# Reading the interface of a minibinder against a DsrE family protein

The target, a DsrE family protein from Thermodesulfobium: MAKKAFIALTSGPDNPEKVIGAFIMANAAFAMDYEVTMWLQSGGVFTAVKGMFERITYKDYDPLEIYVKNFIEQGGKFYLCVCASKARNITEKDLVSNAQIVGAGRAMLDISESDLVMFY

The starting design, an 82-residue minibinder: GLLERYEKELERIKEKYKNDEFEFSRMLVYAMLKGALAIRAYVEEEGRRYGLSEKEKKELGKELMSRARKITKRVLLEHLNQ

Modelled complex:
């Protein structure tokens, strides 16, 4: 049975270094053959919005776009907090593939089934 | 084939950057992305060529990605243990 990693991200354009760091670790989890879910809360919901994550950069880090693209192509899942999404007028048509808006119940179920949990 | 070429690229990265953790880590992610995109292109072409259903294409893609990820993990662990 595949191992599962759950990574929570609460920052977006407001803290680009944290965002890129979280996705670096998400990609490292894929390299260790984990299934990876990214839980997006607060400003983190913007990282799954088409047109937004392409603009997140930090100094000489590789752009977030590369890590998000690989996350998607590796089959990563984005779960967006319903409250944070509503507050920012984000709907499912705005999102990259493998993304859906969910409530805390889905998040807690996935946490309870995960072998690794990281919070950013 | 496709997975053999992927494996060769990962082995090249491991050897070339065996003493450069920064570049190894970066190049691993780029290679993983290139591999995943190559798998998707292959699945679409096989689907067109043999008339595969969307379900069959999805299953083919899952199988190839699973094999690619096992190669990736092996190479990463070898890098970490050298």
């Amino acid at each position: 049975m595949a191992k599962k990693a759950f990574i929570a991200l609460t920052s977006g354009p407001d803290n680009p270094e944290k965002v890129i760091g979280a996705f670096i670790m998400a990609n490292a989890a894929f390299a260790m053959d984990y299934e990876v879910t990214m839980w997006l809360q607060s400003g983190g919901v913007f990282t799954a919005v088409k047109g937004m994550f392409e603009r997140i950069t930090y100094k000489d880090y590789d752009p977030l776009e590369i890590y998000v693209k690989n996350f998607i192509e590796q089959g990563g899942k984005f779960y967006l907090c319903v409250c944070a999404s509503k507050a920012r007028n984000i709907t499912e048509k705005d999102l990259v593939s493998n993304a859906q808006i969910v409530g805390a119940g889905r998040a807690m179920l996935d946490i309870s089934e995960s072998d690794l949990v990281m919070f950013y | 084939g496709l997975l053999e070429r992927y494996e060769k690229e990962l082995e090249r990265i491991k050897e070339k950057y065996k003493n450069d953790e920064f570049e190894f880590s970066r190049m691993l992610v780029y290679a993983m992305l290139k591999g995943a995109l190559a798998i998707r292109a292959y699945v679409e072409e096989e689907g067109r060529r043999y008339g595969l259903s969307e379900k069959e294409k999805k299953e083919l893609g899952k199988e190839l990605m699973s094999r690619a990820r096992k190669i990736t993990k092996r190479v990463l662990l070898e890098h970490l243990n050298q």

The target site is mostly helical. One patch includes F30, A31 and M32, followed by loop residue D33; another runs from D62 in a loop along the helix carrying I66, Y67, K69, N70, E73 and Q74. The binder meets them with its helices 2 and 3.

Every structure and outcome here is computed, and none rests on a binding measurement. Each mutant is built on, and compared with, the best design so far, called the current lead.

## M32L

What does leucine do at binder position 32, in helix 2?

Result: M32L scores below the starting design. Methionine packs against target F30, A31 and Q74, whereas leucine keeps only the backbone hydrogen bond to Q74. The shorter, branched side chain probably fits this surface less well.

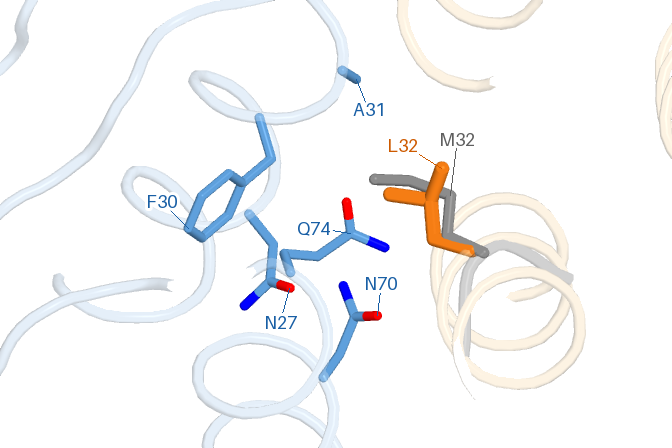
M32L near target F30, A31 and Q74, with the old side chain gray, the new one orange and target residues blue. These views use one predicted model apiece and draw its polar contacts as dashes; the text follows the consensus of the predictions, so the two can differ.

## L76M

And the opposite swap, at position 76 in helix 3?

Result: The predicted effect of L76M is positive, making it the current lead. Leucine touches target A31 and M32, and methionine only M32, so the contacts do not explain the gain.

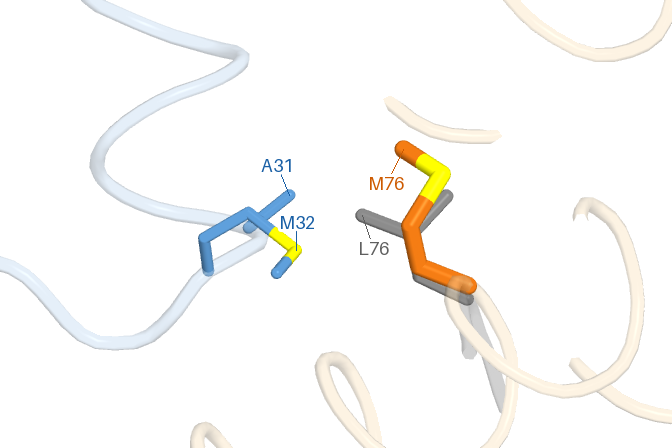
L76M beside target A31 and M32.

## Y30A and K73I

How does alanine at 30 fare with isoleucine at 73?

Result: The pair scores far below the current lead, with no reliable docking. In the lead, Y30 rests on target D62 and I66, while K73 lies against target M32 and makes a backbone hydrogen bond with A31. Either substitution could be responsible.

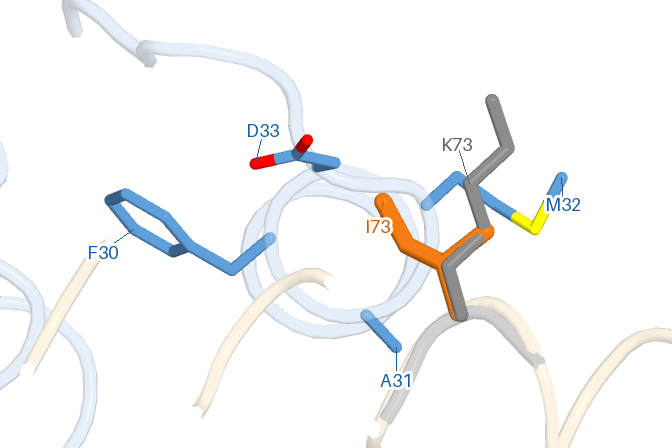
K73I overlaid on the lead's pose, near target A31, M32 and D33.

## V29M

What happens when valine 29, in helix 2, becomes methionine?

Result: V29M scores above the current lead and replaces it. Valine reaches target Y67 and N70; methionine keeps both and adds N27 and I66. Its length seems to let it bridge the site's two helical patches.

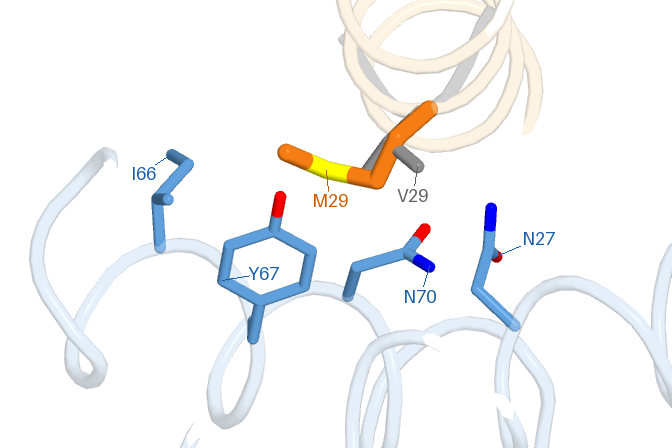
V29M among target N27, I66, Y67 and N70.

## L33I and L37N

Can helix 2 trade two leucines for isoleucine and asparagine?

Result: The predicted effect is strongly negative, and the binder's placement becomes uncertain. L33 normally lies across target I66, K69, N70 and E73, and L37 against E73. Both replacements favor helices less than leucine does, which may contribute.

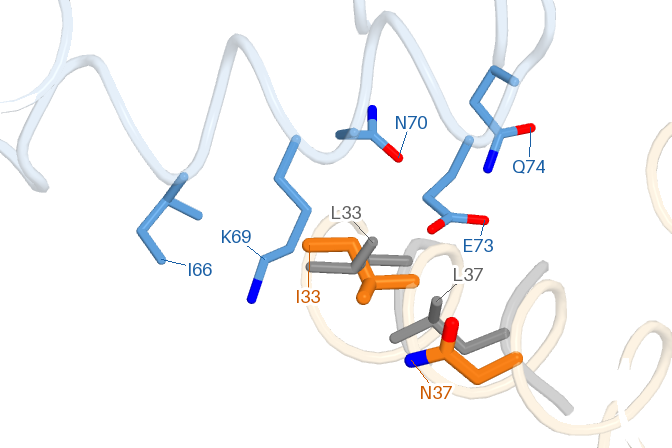
L33I and L37N by target K69, N70 and E73.

## L33Q

What about glutamine alone at 33?

Result: L33Q scores far below the current lead. Glutamine keeps only the packing on target N70 and loses the backbone hydrogen bond to it; binder M65 also leaves target Q74. Though mostly polar, this stretch appears to favor leucine against the carbon portions of its side chains.

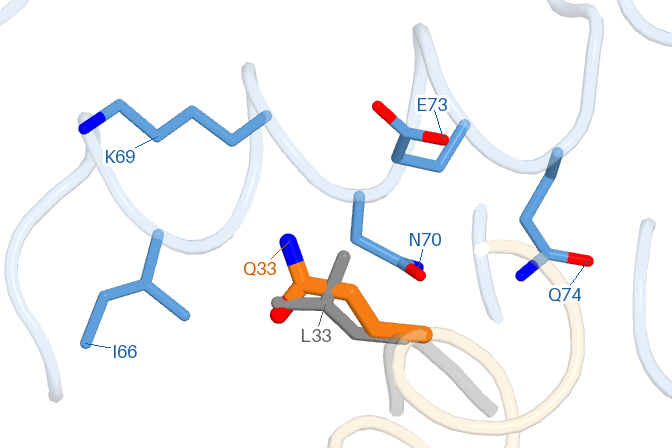
L33Q facing target I66, K69, N70 and E73.

## M29V and R69L

How does restoring valine 29 combine with leucine at 69, in helix 3?

Result: Together they have a large negative predicted effect. Valine gives up target N27 and I66. Leucine cannot replace arginine's hydrogen bonds to the backbone of target Y34 and Q74, and only grazes the surface. Valine already scored below methionine, but leucine's share is not isolated.

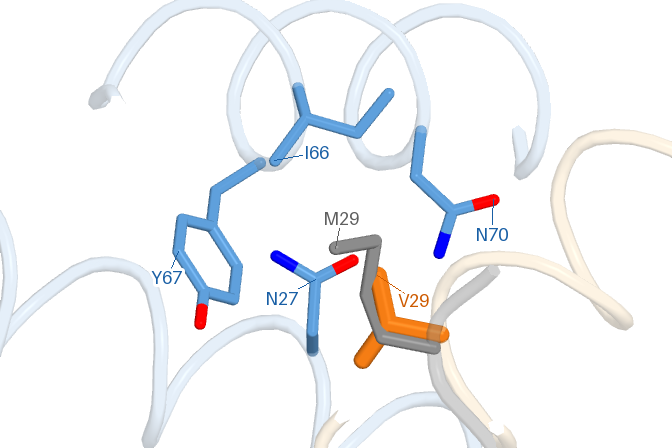
M29V with target N27, I66, Y67 and N70.

## L33K

What does lysine make of position 33?

Result: L33K scores below the current lead. Lysine retains the packing and backbone hydrogen bond at target N70 but loses I66, K69 and E73. No salt bridge to E73 forms in compensation.

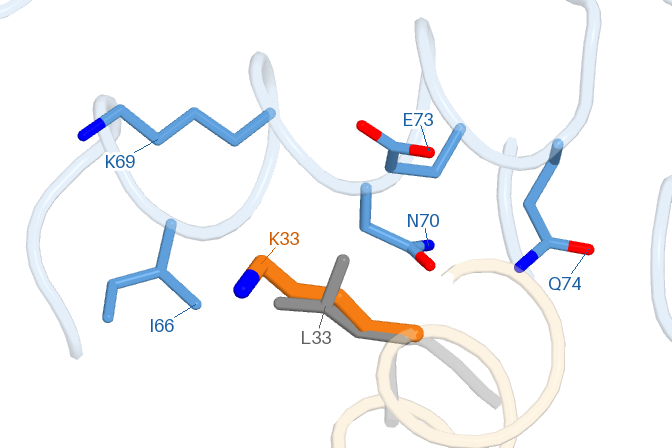
L33K near target K69, N70 and E73.

## M32I and L33I

How do neighboring isoleucines at 32 and 33 fare?

Result: This mutant lands far below the current lead, without a dependable binding pose. The original residues cover both target patches and make backbone hydrogen bonds to Q74 and N70. Branching close to the backbone may crowd that approach, though neither isoleucine is tried alone.

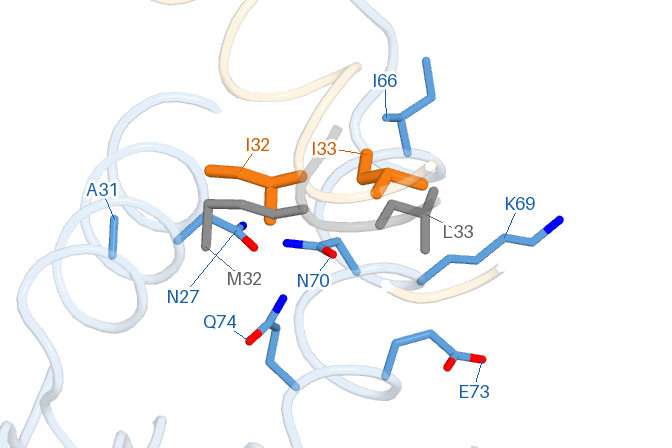
M32I and L33I near target A31, N70 and Q74.

## M76E

What if position 76 carries a glutamate?

Result: The predicted effect of M76E is sharply negative, leaving no trustworthy docking. Methionine only brushes target A31 and M32 in the lead, yet a charge beside these nonpolar residues probably sheds water without gaining a partner.

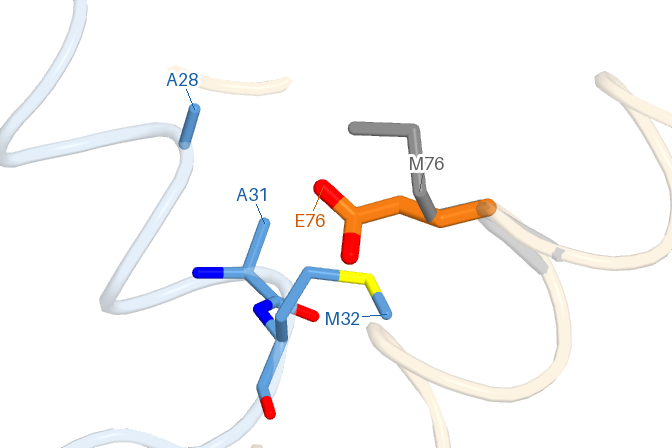
M76E overlaid on the lead's pose, by target A28, A31 and M32.

## S25M and L37R

What do methionine at 25 and arginine at 37 bring to helix 2?

Result: The pair scores above the current lead, and both substitutions carry forward. Serine has no consistent target contact, while methionine reaches A28. Arginine keeps leucine's packing on target E73, although it approaches the like-charged K69. The added nonpolar contact is a plausible benefit, but credit cannot be divided.

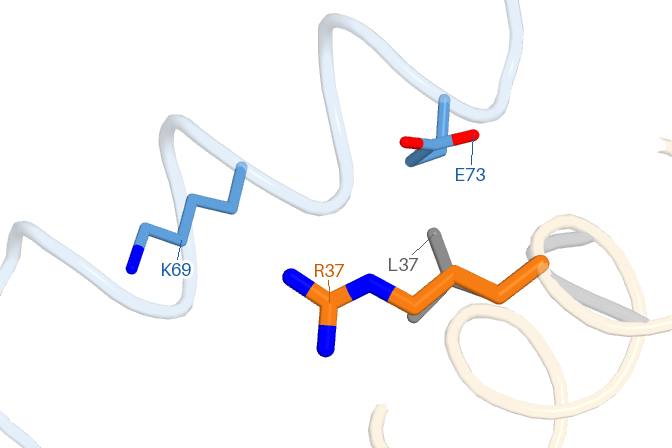
L37R beside target K69 and E73.

## R40S and R69P

What follows when two arginines become serine and proline?

Result: The predicted effect is negative. The salt bridges from R40 to target E73 and from R69 to target D33 disappear, as do R69's hydrogen bonds to the target backbone. Proline still touches D33 but may also strain helix 3.

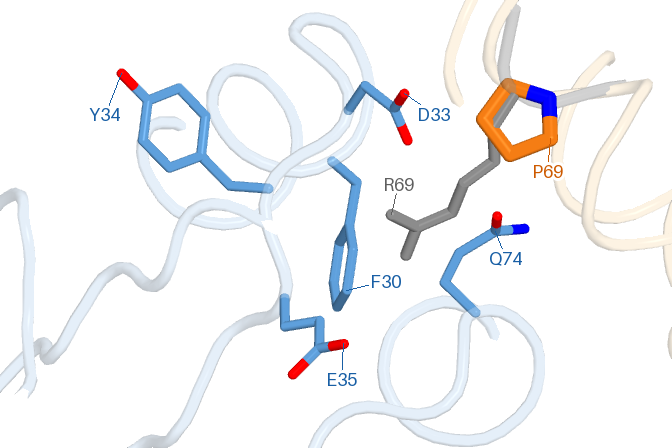
R69P near target D33, Y34 and Q74.

## Y30L

How does leucine compare with tyrosine at 30?

Result: Y30L scores below the current lead. Tyrosine hydrogen-bonds to target D62 and packs against D62 and I66; leucine merely skims I66. Both the ring's reach and its hydroxyl may matter.

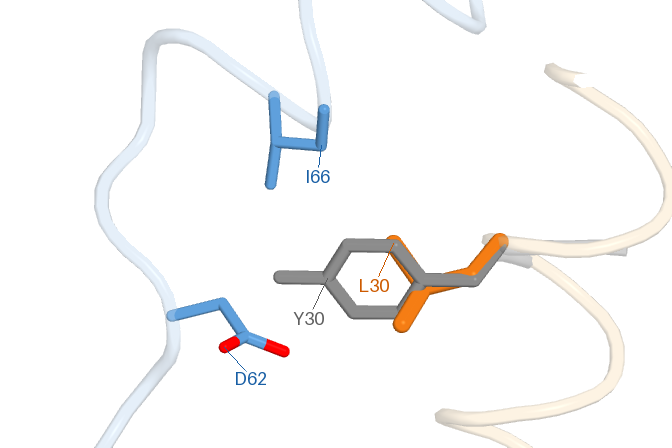
Y30L opposite target D62 and I66.

## R40H

What changes with histidine at 40, in helix 2?

Result: R40H scores about level with the current lead, which stays. The salt bridge to target E73 gives way to a hydrogen bond and packing, while binder R37 forms its own bridge to E73, perhaps compensating.

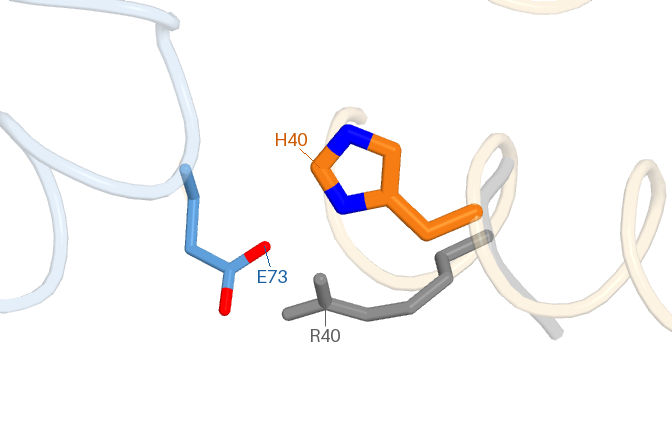
R40H next to target E73.

## M32R

What does arginine do at 32?

Result: M32R has a strongly negative predicted effect. Arginine still contacts target F30 and A31 and hydrogen-bonds to Q74, but neighbors suffer: binder M29 leaves target I66, A36 leaves E73, and L33 loses its backbone hydrogen bond to N70. The bulky, charged group may displace helix 2.

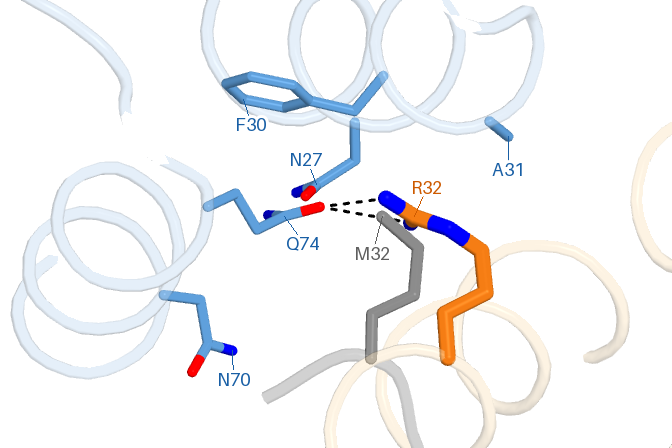
M32R among target F30, A31, N70 and Q74.

## A36G and M76F

How does glycine at 36 pair with phenylalanine at 76?

Result: Scoring above the current lead, this mutant takes over. Phenylalanine covers target A31 and M32 as methionine does, while glycine largely gives up alanine's contact with target E73. Binder F22 gains target Y61, and R37 a backbone hydrogen bond to E73. The helices may settle differently, but neither substitution is isolated.

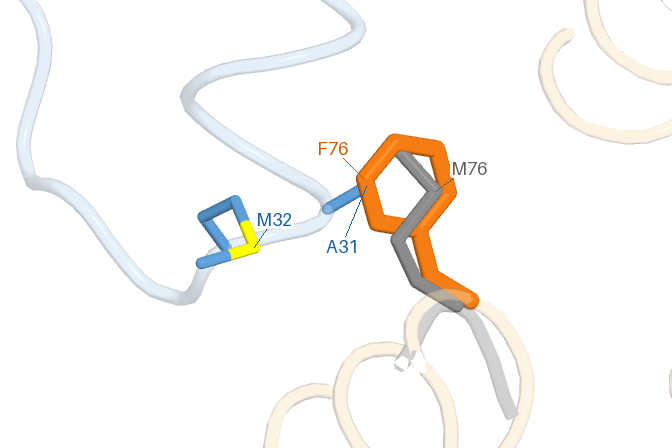
M76F against target A31 and M32.

## Y30F and L33V

What about phenylalanine at 30 with valine at 33?

Result: The predicted effect is negative. Phenylalanine keeps target I66 but, lacking a hydroxyl, cannot hydrogen-bond to D62. Valine touches target N70, E73 and Q74, losing K69 and the backbone hydrogen bond to N70. Binder M32's backbone hydrogen bond to Q74 also goes, and either substitution could drive the decline.

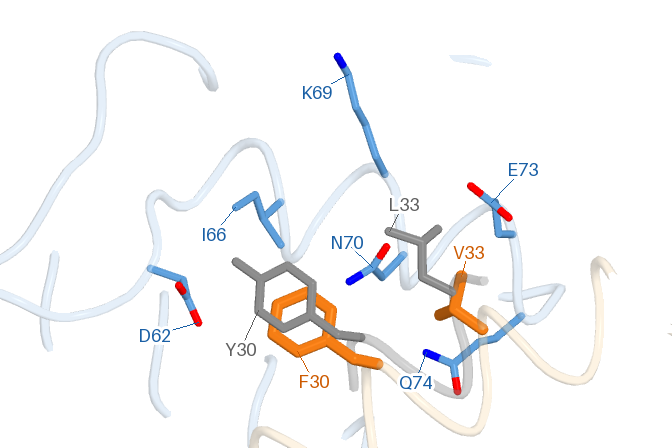
Y30F and L33V along target D62, I66, N70 and E73.

## The final design

The best design carries S25M, V29M, A36G, L37R and L76F. It scores far above the start, with a confidently predicted interface.

Its sequence: GLLERYEKELERIKEKYKNDEFEFMRMLMYAMLKGGRAIRAYVEEEGRRYGLSEKEKKELGKELMSRARKITKRVFLEHLNQ

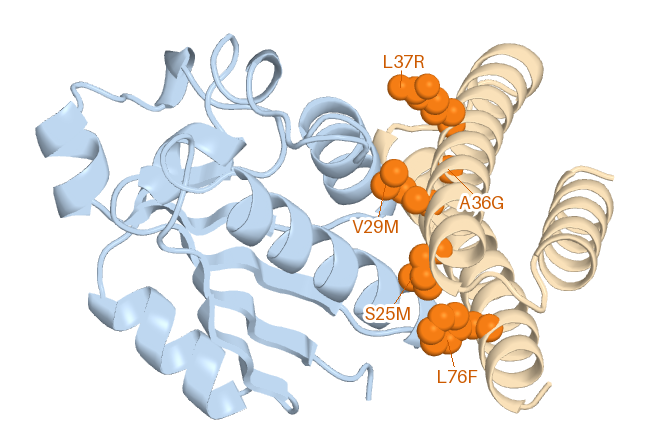
The final complex, target pale blue and binder pale orange, with side chains that differ from the start as orange spheres.

## What this target wants

The predictions favor a nonpolar core on binder helix 2: M29 spanning target N27, I66, Y67 and N70, M32 against Q74, and L33 along K69, N70 and E73. On helix 3, position 76 suits a large hydrophobic side chain over target A31 and M32. Methionine beats leucine there, while phenylalanine, like M25, G36 and R37, is supported only as part of a pair.

Around that core, the models favor partners for the target's acidic residues: tyrosine at binder 30 for D62, arginine or histidine at 40 for E73 and, on evidence from paired substitutions, arginine at 69 for D33 and the nearby backbone.

They disfavor arginine at 32, glutamine or lysine at 33, and glutamate at 76. Even conservative swaps deserve caution: leucine scores below the original residues at 30 and 32, and every mutant with isoleucine or valine at 33 scores below its lead, though always alongside a second substitution.